A phenylalanine on a strand of the target, a ParB/Sulfiredoxin domain-containing protein from Thermodesulfobacteriota, lay in an aromatic patch reached by both CDR1 and CDR3 of the starting nanobody. Every structure and outcome here reflects a prediction of the interface, not a laboratory measurement.

Target sequence: MLKKKSKLLSVNKNYVPSSDDDGDELYRNGIFVFNITKMIEYVCKHKDEIVLESIEVKAYRKGFSELTESHIDKTDVASPIILAEISPGRYNVINGNHRLEKAYRMEMEYITAYKLKPEQHMPFLTSLKAYHAYIEYWNSKIKDGIL

Starting nanobody: QVQLVESGGGLVQPGGSLRLSCAASGSFFSIADHGWYRQAPGKQRELVAHIDSDGRTNYADSVKGRFTISRDNAKNTVYLQMNSLKPEDTAVYYCNEGFNFGGGPIDDWDEEDVSWGQGTQVTVSS

Backbone model:
């Protein structure tokens, strides 16, 4: 078996999107808006339950992106970035793109990252529409039989 | 699998305009990200314009102010309006549709999460 079969996700009828409290930082990608402040709090409280790995900087540093130059200089490359599993077996950077760029410019081969599974990052979506869309997308990838 | 079909390319004089269209057949159009990329012979494919599912856009510096990306969810179609065309804009233009959950650069999406069109040639002759 080339890959361990990922399981389908089920809609939790009791799901409540993460709130957007005053001062919270959000990460936006279309309708998929995450509460990063609350996600980081979760990660800090549950480190033993979250995969922490060294990842290759070049593999996750991608070409064109929206970065603020002054923020890059201020980042701490020793602080782990956050990856979220967006489809079975595939992870994207959800927090720490400035750190990753700084690491790349410093010619670092590796940076540390927390790797969040769907059940670990979905609670931080801020809309019910995004929650349903994510589950439908994930399940479509499993039904395609590739993963 | 999503099918993407580009149209609207052709030969145009410098300073001219073209409008590219990309018709998509998938069920995730309204929640996906879309982009236009171009590739000239012997060069790497580069991002031209991107639009996310919430309508936010981003452009390569070389086309800002001249090109406009837009989308029509009712028609499952993405557009690239290209004005003030230059010989440097000569390339094959590709559209894509991808599901970029949670960030990162969009021009380097995993092949499993992105679909590409076959491309349409744009030639700007001096």

Residues were numbered sequentially along each chain, without an antibody scheme. That phenylalanine, target F32, touched binder I31 and F101. Binder F28 rested on a target helix, CDR2 met the target's G30–I31 loop, and the acidic end of CDR3 approached target R90 and K141.

Round 1 introduced P105->I/E111->D in CDR3, and predicted binding improved. Binder P105 had grazed target G63 and F64, whereas I105 grazed K62; position 111 had no lasting contact in either form. These contacts did not explain the gain or assign it to either mutation. The variant became the working design.

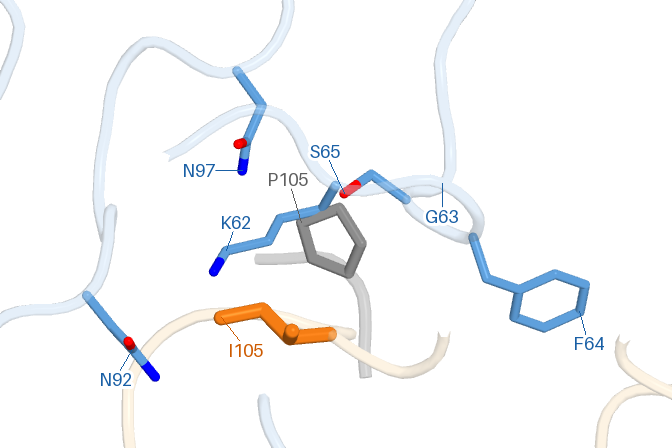
P105->I near target K62, G63 and F64, with the old side chain gray, the new one orange and target residues blue. Only one of the repeated predictions is pictured each time, with dashes for its possible hydrogen bonds; the text counts only contacts that most of the models share.

In round 2, D110->S in CDR3 ranked lower and was dropped. Neither side chain held a steady target contact in this background. Binder D52 lost its hydrogen bond to the target G30 backbone, though the link to the mutation was unclear.

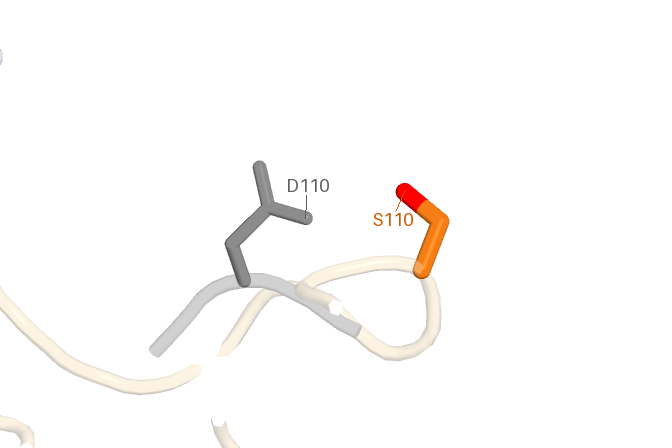
D110->S, with the old binder laid onto the new pose and no target residue close enough to draw.

Round 3, F28->Y in CDR1, was predicted to impair binding. The phenylalanine had lain against target E136, Y137 and S140. Tyrosine added a hydrogen bond to the E136 backbone but lost Y137, suggesting that the aromatic contact was worth more. F28 stayed.

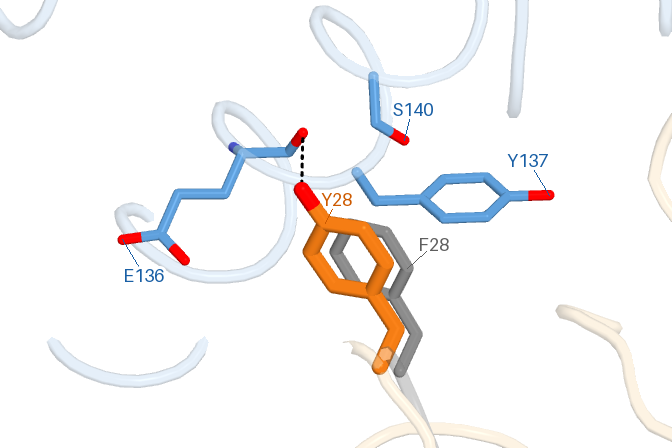
F28->Y beside target E136, Y137 and S140.

With S53->T in CDR2, round 4 sent computed binding sharply down. Serine had hydrogen-bonded to the backbone of target I31, and the variant could not be placed reliably. Threonine retains a hydroxyl, so its extra methyl may have crowded the loop. Serine was kept.

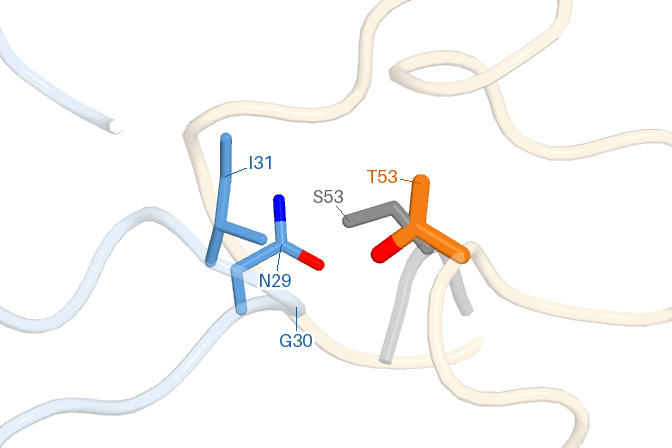
S53->T beside target N29, G30 and I31.

Round 5 made F101->Y in CDR3, and computed binding went up. Phenylalanine had touched target F32, I86, Y134 and Y137. Tyrosine gave up Y137, added F34, A84, N92, I94, H121 and L125, and hydrogen-bonded to H121, while its backbone bonded to N92. The hydroxyl probably anchored the ring by finding a polar partner in a largely hydrophobic pocket. Y101 joined the working design.

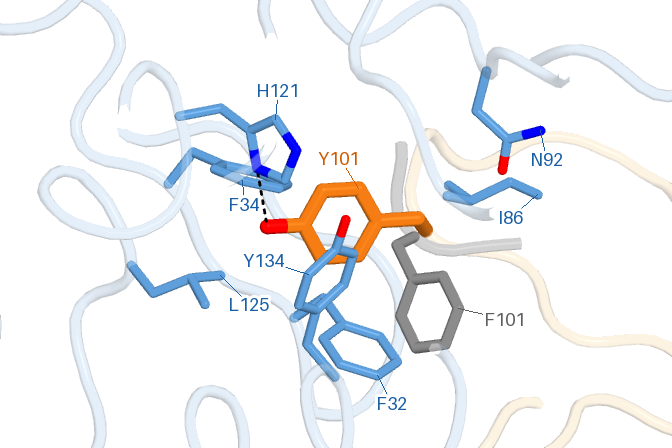
F101->Y among target F32, F34, I86, N92, H121, L125 and Y134.

Round 6 combined D54->R/Y101->F, in CDR2 and CDR3, and ranked far lower. Binder D54 had touched target G30 and I31; arginine kept only G30 and brought its positive charge near target R28. Binder F101 lacked the bond to target H121 and much of the pocket packing. Either change could have hurt, and neither was kept.

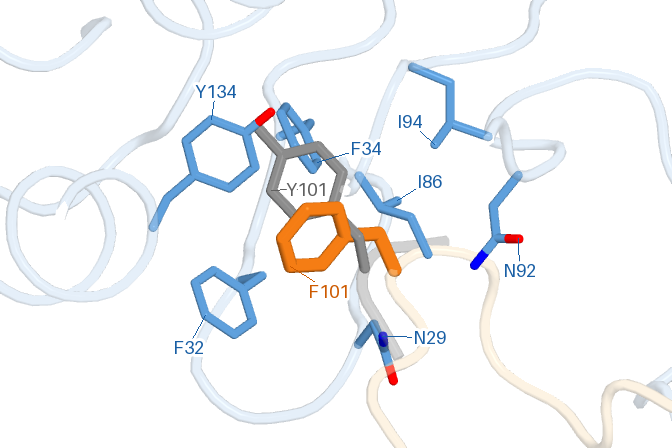
Y101->F among target F32, F34, I86, N92 and Y134.

In round 7, G103->M/D108->E in CDR3 was predicted to be helpful. Glycine had only brushed target Y27 and N29, while methionine settled against N92. Position 108, previously without a steady partner, now skimmed target K62. The backbone of binder G104 gained a hydrogen bond to target N29, as that of G102 lost one to N92. The loop may have seated better overall, and both mutations entered the working design.

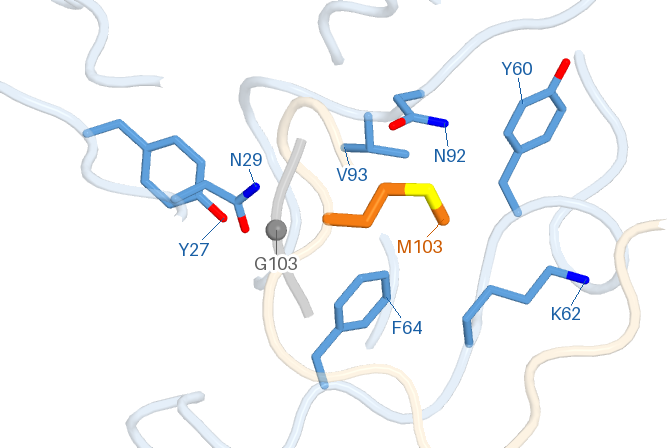
G103->M near target Y27, N29, K62 and N92.

Round 8 tried I31->K/V114->T, in CDR1 and CDR3, and predicted binding was greatly reduced. Binder I31 had packed against target I31 and A133; lysine kept A133 and formed a salt bridge with E136. Position 114 had no stable contact either way. Binder Y101 also lost a backbone hydrogen bond to target N29. The pair was discarded.

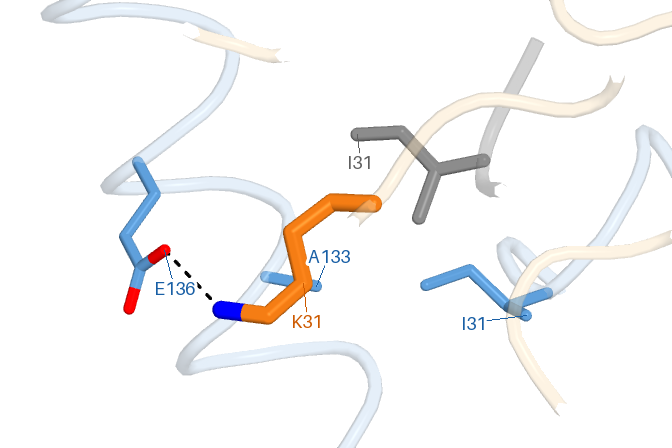
Binder I31->K beside target I31, A133 and E136.

G102->S/D107->V, both in CDR3, ranked far lower in round 9 and was rejected. The backbones of binder G102 and D107 had hydrogen-bonded to target Y27 and K62, respectively. The variant gave no dependable pose, perhaps because one or both new side chains disfavored the loop shape behind those bonds.

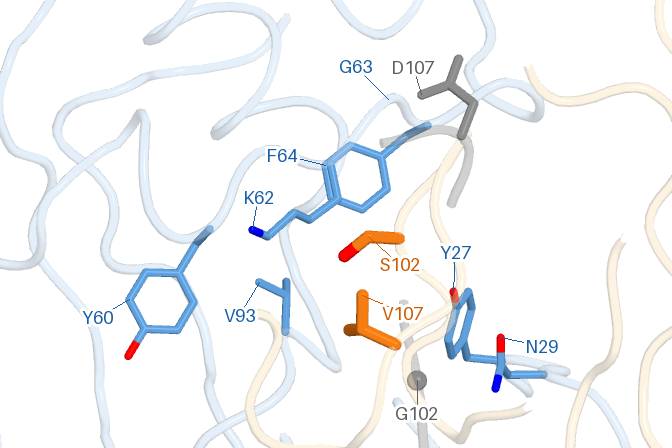
G102->S/D107->V laid onto the earlier design's pose, near target Y27, N29, K62 and G63.

Round 10 took binder I31->K alone, and computed binding went down. Lysine preserved the contacts with target I31 and A133 and added the E136 salt bridge, but binder Y101 again lost its backbone bond to target N29. An exposed charge pair apparently could not replace a branched hydrophobic side chain, and isoleucine remained.

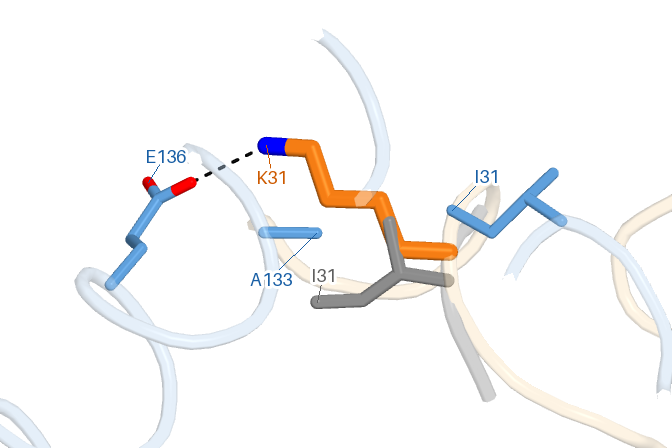
Binder I31->K with target I31, A133 and E136.

In round 11, D52->P/N100->G, in CDR2 and CDR3, was predicted to be very harmful. Aspartate had hydrogen-bonded to the target G30 backbone, which proline scarcely reached. Binder G100 preserved the backbone bond to target N29, although G104 lost its own. Lost bonding or altered loop flexibility could have been responsible, and the working design stood.

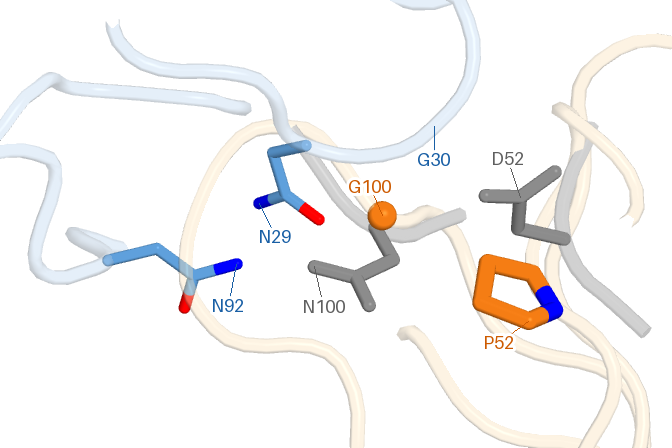
D52->P/N100->G near target N29, G30 and N92.

Round 12 brought M103->G/D110->S to CDR3, and predicted binding fell steeply. Methionine's packing against target N92 gave way to glancing contacts, and serine lost the salt bridge that binder D110 now made with target K62. Both losses plausibly mattered, and neither mutation was retained.

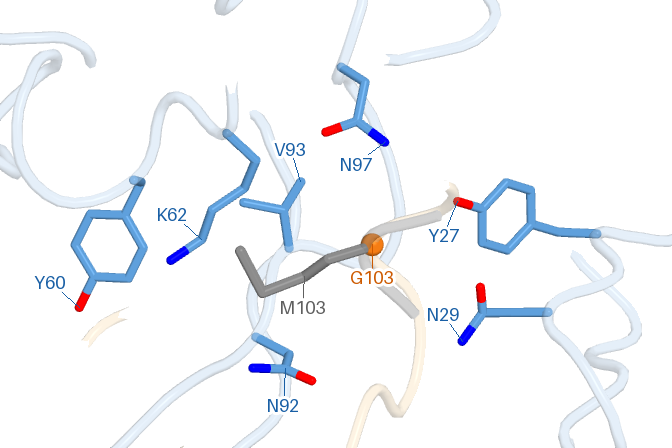
M103->G near target Y27, N29, N92, V93 and N97.

For round 13, S53->Y/I105->P, in CDR2 and CDR3, ranked much lower and was set aside. Tyrosine leaned on target G30 and I31 without serine's hydrogen bond, while proline exchanged isoleucine's contact with target E66 for a faint one with G63. The binder shifted, possibly to accommodate the larger ring.

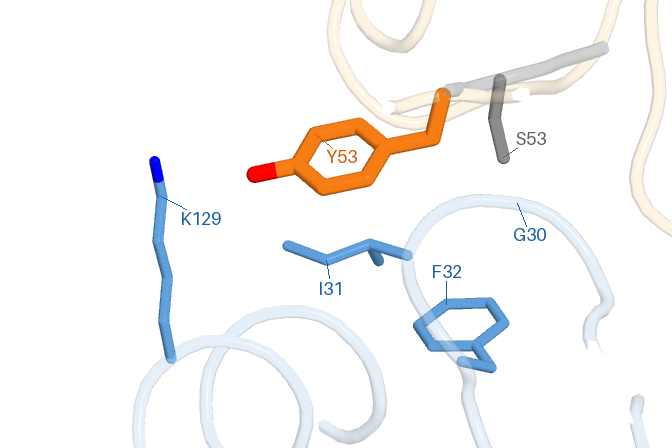
S53->Y near target G30, I31, F32 and K129.

Round 14 isolated V114->T in CDR3, which reduced predicted binding and was not kept. Neither residue steadily touched the target, so the effect was presumably indirect; binder Y101 lost its backbone bond to target N29. Each mutation from round 8 had now ranked lower alone, though less severely than the pair.

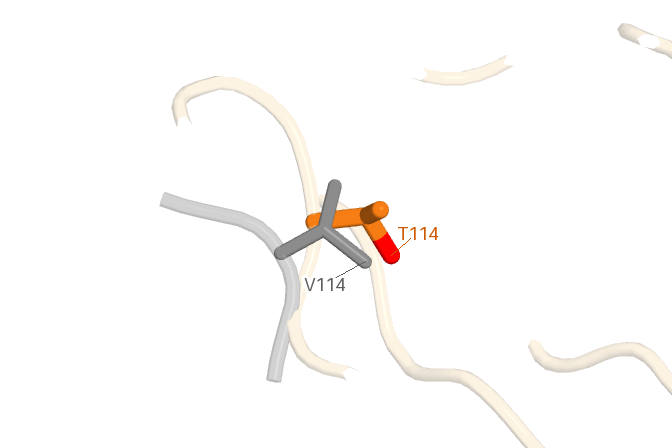
V114->T, with no target residue close enough to draw.

In round 15, F99->Y/D111->N in CDR3 was predicted to impair binding strongly. Binder F99 had contacted target F32, I86, Y134 and Y137, but tyrosine held only Y137. Asparagine turned a salt bridge with target R90 into a hydrogen bond. Unlike at binder position 101, the added hydroxyl found no target partner, though its cost could not be separated from the lost charge. Both mutations were dropped.

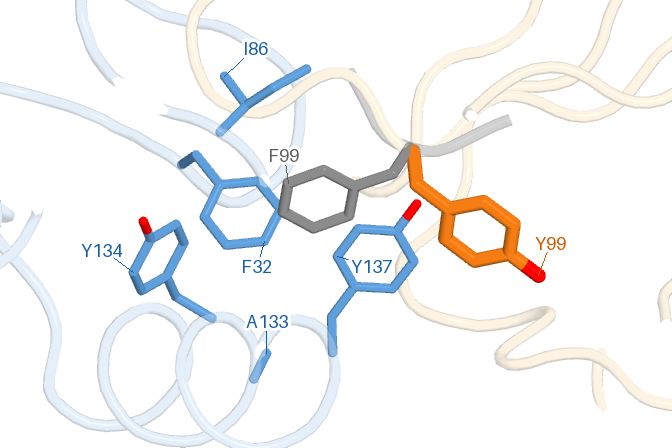
F99->Y among target F32, I86, Y134 and Y137.

Round 16 paired F28->Y/G102->L, in CDR1 and CDR3, and computed binding went far down. No trustworthy pose showed what became of binder F28's helix packing or G102's backbone bond to target Y27. F28->Y alone had been milder on an earlier design, hinting that position 102 had little room for a side chain. The working design stayed as it was.

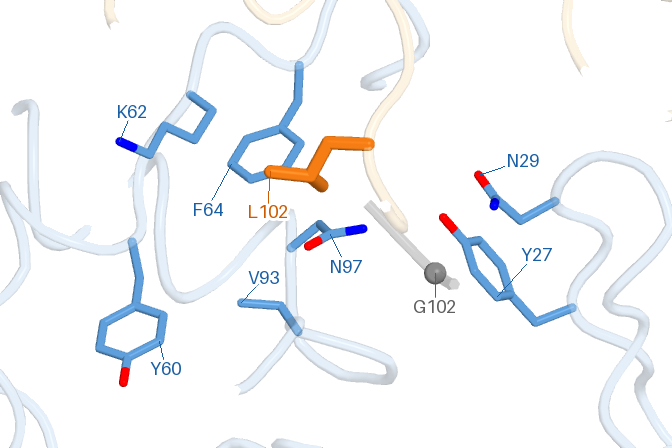
G102->L laid onto the earlier design's pose, near target Y27, N29 and V93.

Round 17 made Y101->F alone in CDR3, and it ranked far lower. Phenylalanine still touched target F32, F34, I86 and Y134, but lost A84, L125 and the hydrogen bonds to H121, N29 and N92. This supported the hydroxyl as an anchor for both ring and backbone, and tyrosine was retained.

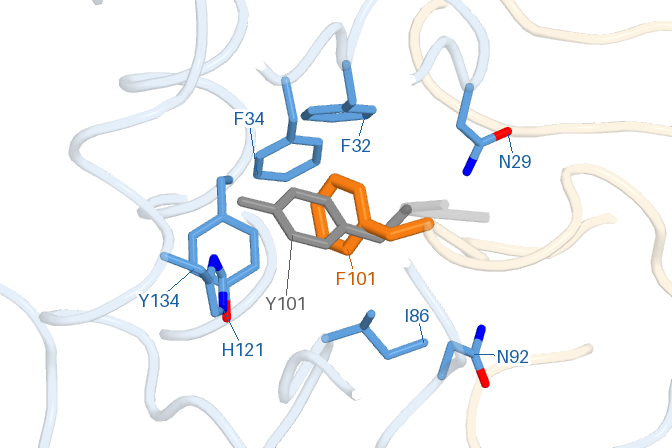
Y101->F among target N29, F32, F34, I86, N92, H121 and Y134.

The best design was that of round 7, carrying F101->Y/G103->M/P105->I/D108->E/E111->D. It ranked far higher than the start, with a confidently predicted interface.

Final nanobody: QVQLVESGGGLVQPGGSLRLSCAASGSFFSIADHGWYRQAPGKQRELVAHIDSDGRTNYADSVKGRFTISRDNAKNTVYLQMNSLKPEDTAVYYCNEGFNYGMGIIDEWDDEDVSWGQGTQVTVSS

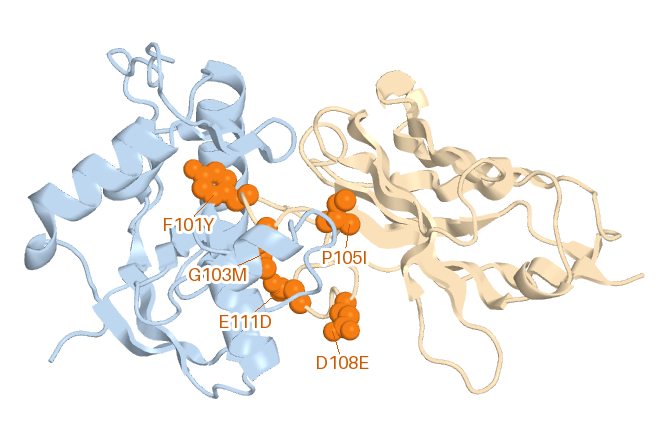
The whole final complex, with the target pale blue, the binder pale orange and side chains that differ from the start as orange spheres.

The predictions most clearly favored tyrosine at binder position 101, filling the pocket around target F32 and bonding to H121. Around it they favored nonpolar binder residues: F28 and I31 against the target helix, and probably F99. In CDR2 they preferred small S53, alongside D52 and D54, against the target's G30–I31 loop. The favored CDR3 offered its backbone to target Y27, N29 and N92, packed through M103 and I105, and set acidic side chains opposite target K62, R90 and K141, although much of that evidence came from paired mutations.

On the binder, the predictions argued against removing the hydroxyl at 101, adding one at 28, enlarging 53, or placing lysine at 31, serine at 110 or threonine at 114. Less certainly, they disfavored a side chain at 102, tyrosine at 99, proline at 52 and positive charge at 54. A new hydrogen bond or salt bridge was not by itself enough to improve predicted binding.